# Shaping a nanobody against KhpA

The target was the RNA-binding protein KhpA.

Target sequence: MIADFVAQFAKLIASYPDDVRVEVKEGDETAEILLYANQSDIGKLIGKEGKMIGAIKTVISGCKAKDGMSYRINVEAIK

Starting nanobody (numbered sequentially, as is the target): DVQLVESGGGLVQPGGSLRLSCAASGRTDSISAMGWFRQAPGKEREFIGAILIKLDVIYYALSEKGRFTISRDNSKNTLYLQMNSLRPEDTAVYYCAAGRRQGIDESEFLYWGQGTLVTVSS

Structure prediction before any mutation:
Amino acid sequence: MIADFVAQFAKLIASYPDDVRVEVKEGDETAEILLYANQSDIGKLIGKEGKMIGAIKTVISGCKAKDGMSYRINVEAIK
Amino acid sequence: DVQLVESGGGLVQPGGSLRLSCAASGRTDSISAMGWFRQAPGKEREFIGAILIKLDVIYYALSEKGRFTISRDNSKNTLYLQMNSLRPEDTAVYYCAAGRRQGIDESEFLYWGQGTLVTVSS
């Protein structure tokens, strides 16, 4: 399940893994992935020049070939 | 070489909604991130959130329980901020900003608009 992958990946990076939550809002051909994390972890999840979050999107795009869904990731800090 | 112009600010009652717009012009092909900031009187500027354009990722720095939504019109180089359930503490000057790199640090945002005032008061 895509949501479980994103959550587990983010938890491996986060200093506050218990703050990581993932929600998915599904449309017809598009799903919005809402990744919540502690504000102090956002820089790591985005990565330099967006490289970390870009890697997550690349893996998810591979899952599109299997299930036909397009995914967009939104990242939100919690305090 | 990049100009940002905000619009849509004004006076609104608590609980109301506003949609802010930021039109980018000039060398807009070099922009890799666009975002919203706000500054209330006597306070430090706050980062609201940004879109990382090439990655199509939206980041929200303020925990507003979904009250604020960032979106972008790709065909018009226009950034939007939809603000719902507005409260008096949302009163501030709202700034659009843009950067050449896909980053979320304030130092990455090189181009700034003049700001648009939002006042939430009964």

All structures here were predicted, and every verdict on binding was computed from their interfaces rather than measured.

## The CDR2 and CDR3 contacts

The first step was D56W/R101H/I104Y. In the binder's CDR2, Asp56 only grazed target Lys57, Arg72 and Ile73. In CDR3, Arg101 lay against target Glu49, and Ile104 against target Ile42 and Ile46. Introducing these changes was predicted to lower binding, so the starting design remained the parent. Trp56 rested on target Arg72 and His101 stayed against target Glu49, while Tyr104 met target Ile42 and Gly43. Binder Gln102 traded its backbone hydrogen bond with target Gly50 for a bond to the backbone of target Gly47, suggesting that the bulky tyrosine had displaced CDR3.

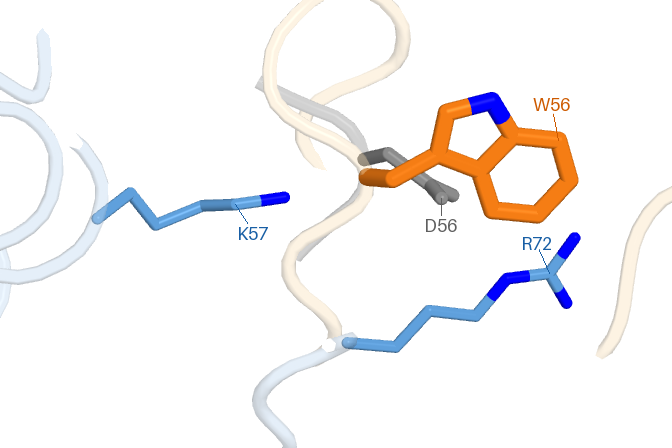
D56W beside target Lys57 and Arg72, with the old side chain gray, the new one orange and target residues blue. In every panel, a dashed line is a polar contact in that particular model; only those that persist from model to model count as bonds in the text.

The next step, D56T/Y59R/R101S, revisited two of those positions and replaced binder Tyr59, which lay on target Ile42 and Val75. If tested, this variant was expected to come out far behind the parent. It could not be placed reliably on the target. One plausible cause was the cost of bringing a charged arginine onto a hydrophobic patch.

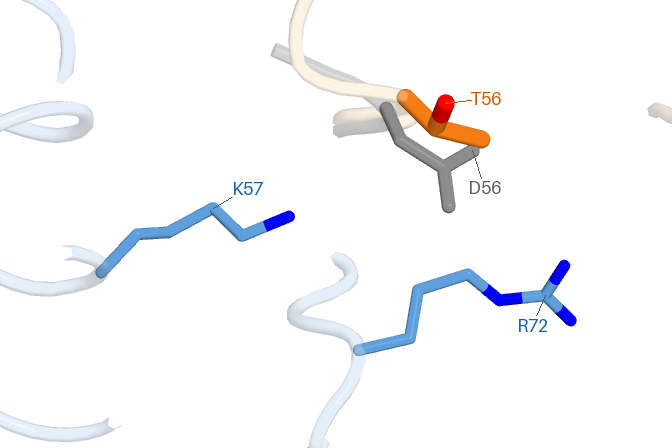
D56T near target Lys57 and Arg72, with the variant laid onto the parent's pose.

Y59I/R101K/I104N altered both binder side chains that touched target Ile42, along with the one beside target Glu49. Once these changes were made, the binder was predicted to grip more loosely than the parent. No dependable binding arrangement emerged. A smaller residue at 59 and a polar one at 104 may have covered the target's nonpolar surface poorly.

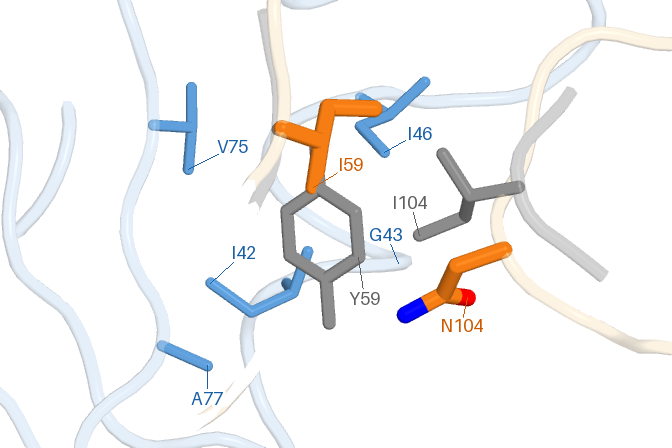
Y59I and I104N with target Ile42, Ile46, Val75 and Ala77.

In D29S/I58T/R101H, binder Asp29 of CDR1 had no lasting target contact, Ile58 paired its backbone with target Val75, and Arg101 leaned on target Glu49. Introducing the set raised predicted binding, and the variant became the parent. Thr58 kept the pairing, extended it to target Ile73 and hydrogen-bonded to target Arg72, while His101 hydrogen-bonded to target Glu49. Threonine retains isoleucine's strand-favoring branched shape and adds a hydroxyl, which may have suited this site, although no single change could be credited.

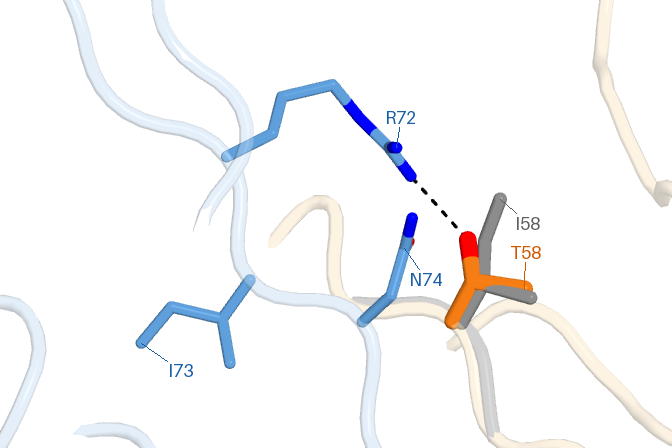
I58T alongside target Arg72, Ile73 and Asn74.

## The paired strand and its surroundings

T58Y/Y59L/Q102K replaced the binder threonine bonded to target Arg72, the tyrosine on target Ile42 and Val75, and the glutamine that met target Glu49 and Gly50. In a test, this variant would be expected to trail the parent by a wide margin. Tyr58 preserved the backbone pairing but merely rested against target Arg72, which lost its packing with binder Asp56. Leu59 touched target Ile46 and Val75, and Lys102 only brushed target Gly43 and Ile46. Losses in both CDR2 and CDR3 probably added up.

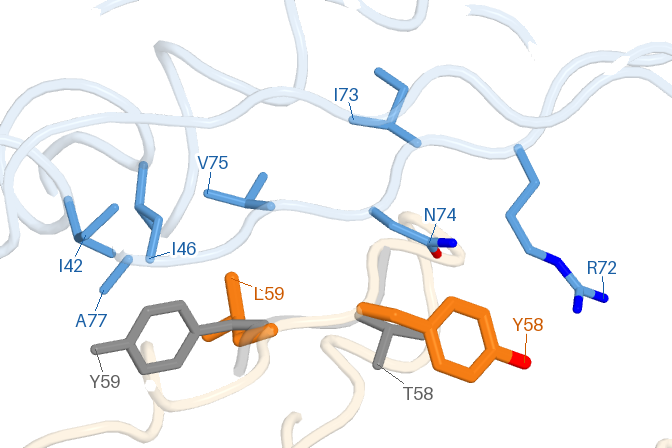
T58Y and Y59L with target Ile42, Ile46, Arg72 and Val75.

V57Y/Y59V came next. Binder Val57 sat against Ile53 and Lys57 of a target helix, and binder Tyr59 covered target Ile42 and Val75. With both changes made, the modelled grip was far looser than the parent's. The binder's position was too uncertain to assign contacts. Tyrosine may have crowded the helix while valine left the neighboring patch underfilled.

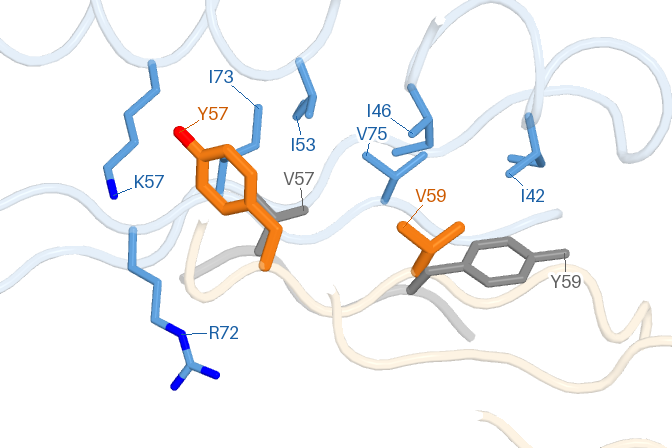
V57Y and Y59V among target Ile42, Ile53, Lys57 and Val75.

S32G/A33S/I53V changed two CDR1 residues and one in CDR2, none in steady contact with the target. Introducing them was predicted to raise binding, and all three were carried forward. The new residues made no steady contact either, but binder Tyr59 now also reached target Ala77. The loops may have settled differently, though the contacts did not reveal how.

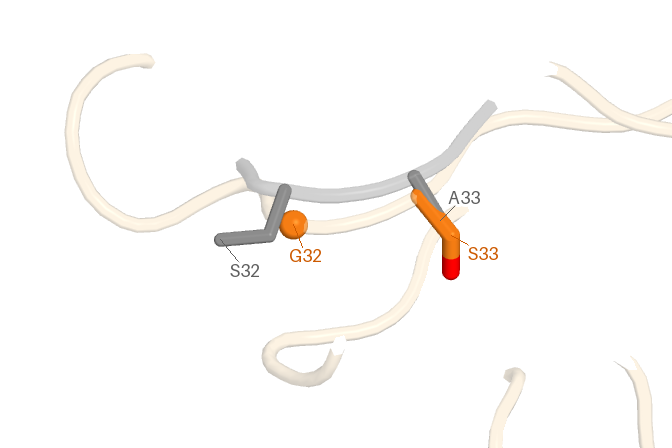
S32G and A33S, with no target residue close enough to be drawn.

D56L/Y59E acted on binder Asp56, by now in a salt bridge with target Arg72, and on Tyr59, which spanned target Ile42, Val75 and Ala77. If tested, the pair was expected to fall far behind the parent. The prediction gave no trustworthy pose. Leucine cannot form a salt bridge and glutamate is costly to bury among nonpolar groups, so either change could have contributed.

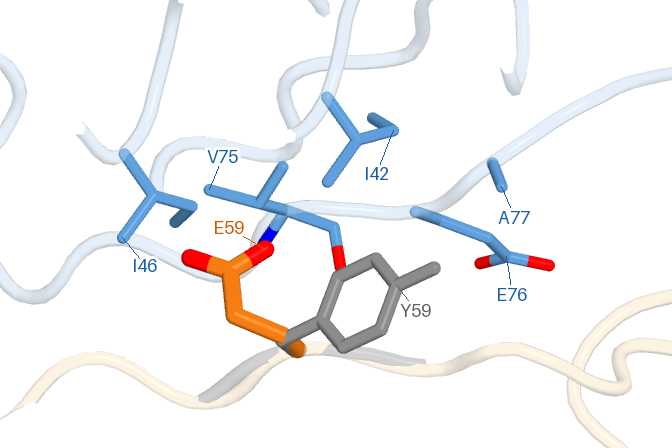
Y59E near target Ile42, Val75 and Ala77, with the variant laid onto the parent's pose.

Before T58Y/Q102R/I104V, binder Thr58 bonded to target Arg72, Gln102 engaged target Glu49 and Gly50, and Ile104 now only skimmed target Ile42 and Ile46. Once changed, the binder was predicted to hold the target more loosely. Arg102 kept the glutamine's contacts, and Val104 grazed target Ile46. Tyr58 lay against target Arg72 and Asn74 without threonine's hydrogen bond to the arginine, a plausible source of the decline.

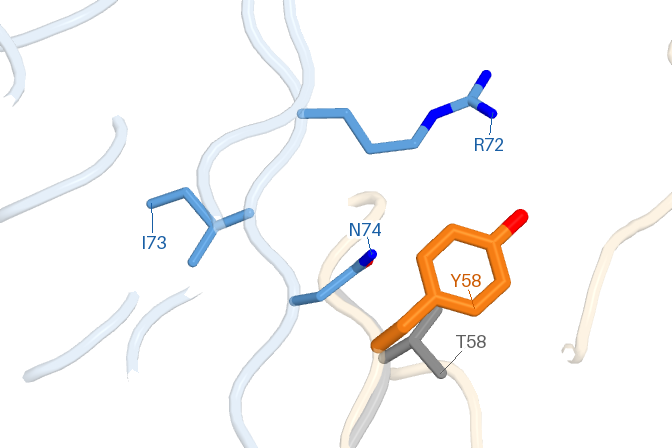
T58Y beside target Arg72, Ile73 and Asn74.

T58Y/Y59F/I104D again replaced binder Thr58 beside target Arg72. It also removed the hydroxyl from Tyr59 on the hydrophobic patch and put a charge where Ile104 skirted that patch. Introducing the three lowered predicted binding sharply. Tyr58 again lacked the bond to target Arg72, Phe59 exchanged target Ile42 and Ala77 for Ile46, and Asp104 had no stable contact. Binder Gln102 also lost its backbone bond to target Gly50. The tyrosine hydroxyl might have mattered, but an aspartate unsettling CDR3 was just as plausible.

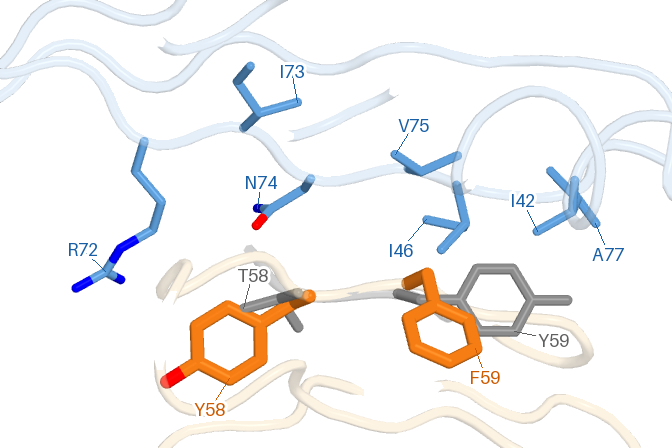
T58Y and Y59F with target Ile42, Ile46, Arg72, Val75 and Ala77.

## The charged edges

H101R/Q102D concerned the binder residues facing a target loop: His101 bonded to target Glu49, and Gln102 to target Glu49 and Gly50. If tested, this variant was expected to finish behind the parent. Arg101 gained a salt bridge with target Glu49, but Asp102 lost the glutamine's hydrogen bonds, and binder Tyr60 lost its backbone bond to target Ala77. Repulsion between the new aspartate and the target glutamate may have outweighed the bridge.

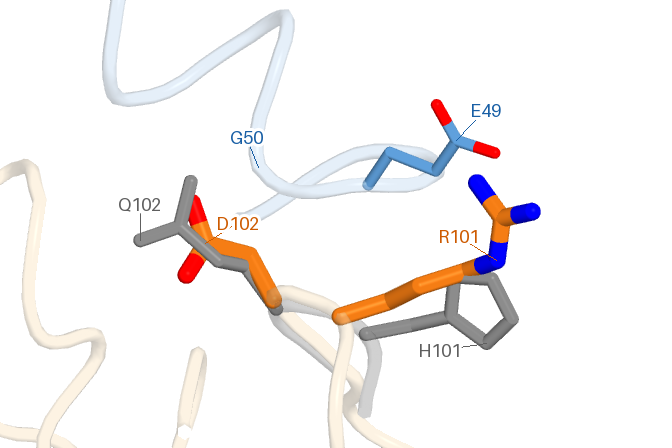
H101R and Q102D facing target Glu49 and Gly50.

In L55I/D56E/T58D, binder Leu55 touched target Gly50 and Gly54 and made a backbone hydrogen bond to target Lys57, while Asp56 and Thr58 both held target Arg72. Once these changes were made, the computed grip was looser than the parent's. Ile55 lost target Gly54, and Glu56 made a backbone bond to target Lys57. The salt bridge with target Arg72 passed to Asp58. Relocating the bridge perhaps failed to replace the joint hold of aspartate and threonine.

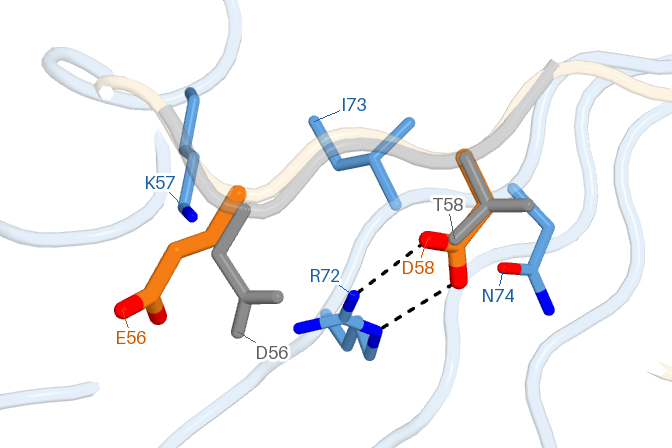
D56E and T58D with target Lys57, Arg72, Ile73 and Asn74.

## Around the hydrophobic patch

I51Y/I104L changed two marginal contacts, binder Ile51 near target Arg72 and Ile104 near target Ile42 and Ile46. Introducing the pair was predicted to lower binding greatly. Tyr51 remained marginal, whereas Leu104 settled onto target Gly43, Ile46 and Gly47. Meanwhile binder Tyr59 left target Ile42 and Ala77 for Ile46, and His101 lost its bond to target Glu49. The added packing seemed to come at the expense of more valuable contacts.

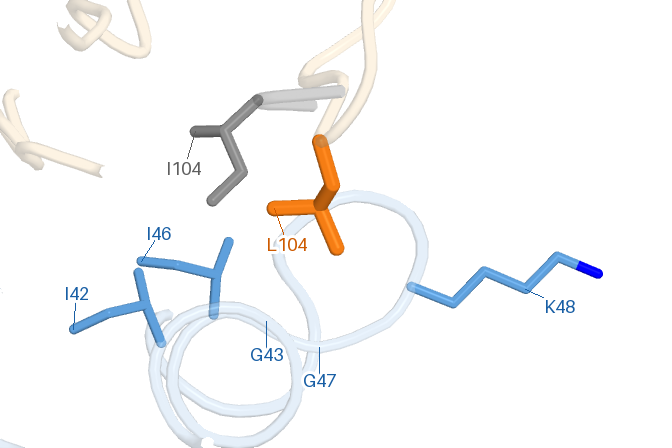
I104L beside target Ile42, Gly43, Ile46 and Gly47.

L52Y/Y59W/Q102M replaced binder Leu52 on target Ile46, Tyr59 on target Ile42, Val75 and Ala77, and Gln102 at the target loop. In a test, it would be expected to rank far below the parent. No reliable complex was obtained, possibly because two enlarged aromatic side chains overfilled the patch.

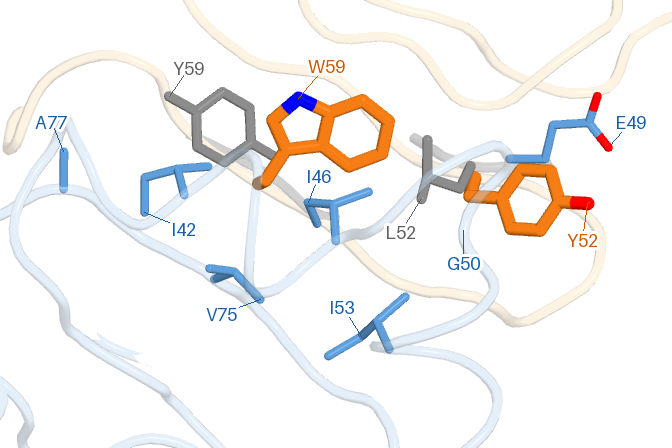
L52Y and Y59W among target Ile42, Ile46, Ile53 and Val75.

T58I/H101R/I104V restored the starting residues at two binder positions that hydrogen-bonded to target Arg72 and Glu49, and shortened the lightly engaged Ile104. Once so changed, the binder was predicted to grip about as tightly as the parent, which was retained. Ile58 engaged target Asn74 and Val75, Arg101 lay against target Glu49, and Val104 stayed peripheral. Either the lost hydrogen bonds were dispensable, or the new contacts and the valine offset them.

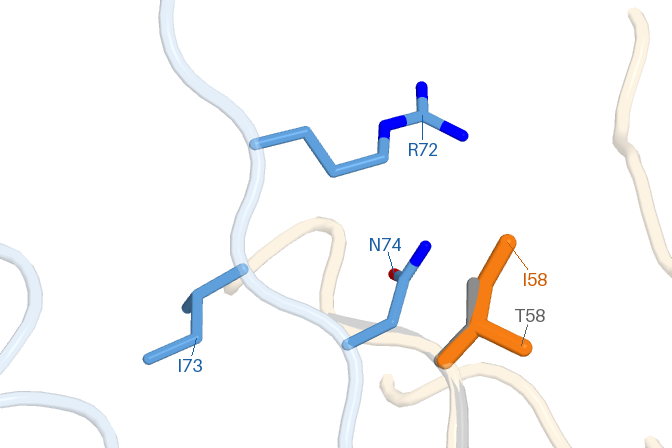
T58I alongside target Arg72, Ile73 and Asn74.

G103S/I104V combined that shortening, at the fringe of target Ile42 and Ile46, with a change to binder Gly103, which had no persistent target contact. Introducing the pair raised predicted binding, and both changes were kept. Ser103 made no steady contact and Val104 still only grazed the two isoleucines, so the contacts did not explain the gain. Replacing glycine may have restrained CDR3 in a useful shape.

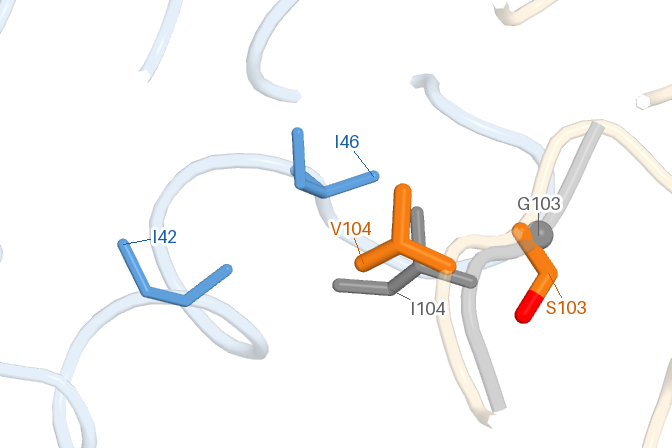
G103S and I104V near target Ile42 and Ile46.

## The whole interface

The best design carried D29S/S32G/A33S/I53V/I58T/R101H/G103S/I104V and was predicted to bind far better than the starting nanobody, with a confidently modelled interface.

Final sequence: DVQLVESGGGLVQPGGSLRLSCAASGRTSSIGSMGWFRQAPGKEREFIGAILVKLDVTYYALSEKGRFTISRDNSKNTLYLQMNSLRPEDTAVYYCAAGRHQSVDESEFLYWGQGTLVTVSS

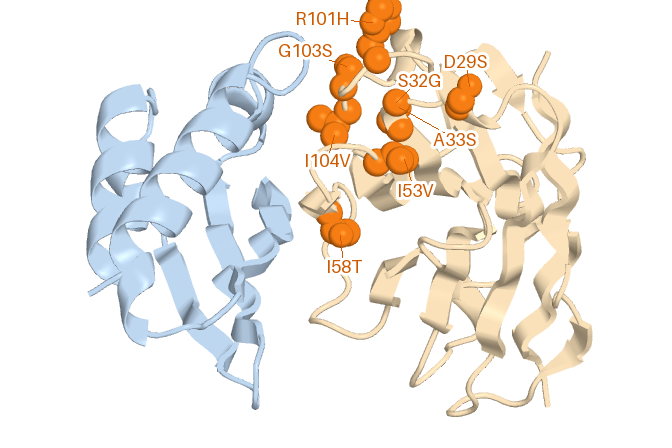
The final complex, with the target pale blue, the binder pale orange and side chains that differ from the start as orange spheres.

The predictions favored a binder that paired its backbone, through residues 58 and 60, with the target strand at Ile73, Val75 and Ala77. Beside this pairing, binder Leu52, Val57 and Tyr59 covered nonpolar surface, and Leu55 rested on target Gly50. Binder Asp56 and Thr58 offered short polar partners to target Arg72, while His101 and Gln102 held the target loop at Glu49 and Gly50. Isoleucine at 58 and arginine at 101 were tolerated together alongside Val104.

The predictions disfavored every variant that replaced binder Tyr59, even with another aromatic residue, and every one that replaced Asp56 or Gln102. The same held for tyrosine at 58 and for tyrosine, leucine, asparagine or aspartate at 104, although all these changes came in combinations. Overall, they favored preserving the central contacts, keeping valine or isoleucine at 104, and making small changes in the supporting loops rather than adding bulk at the interface.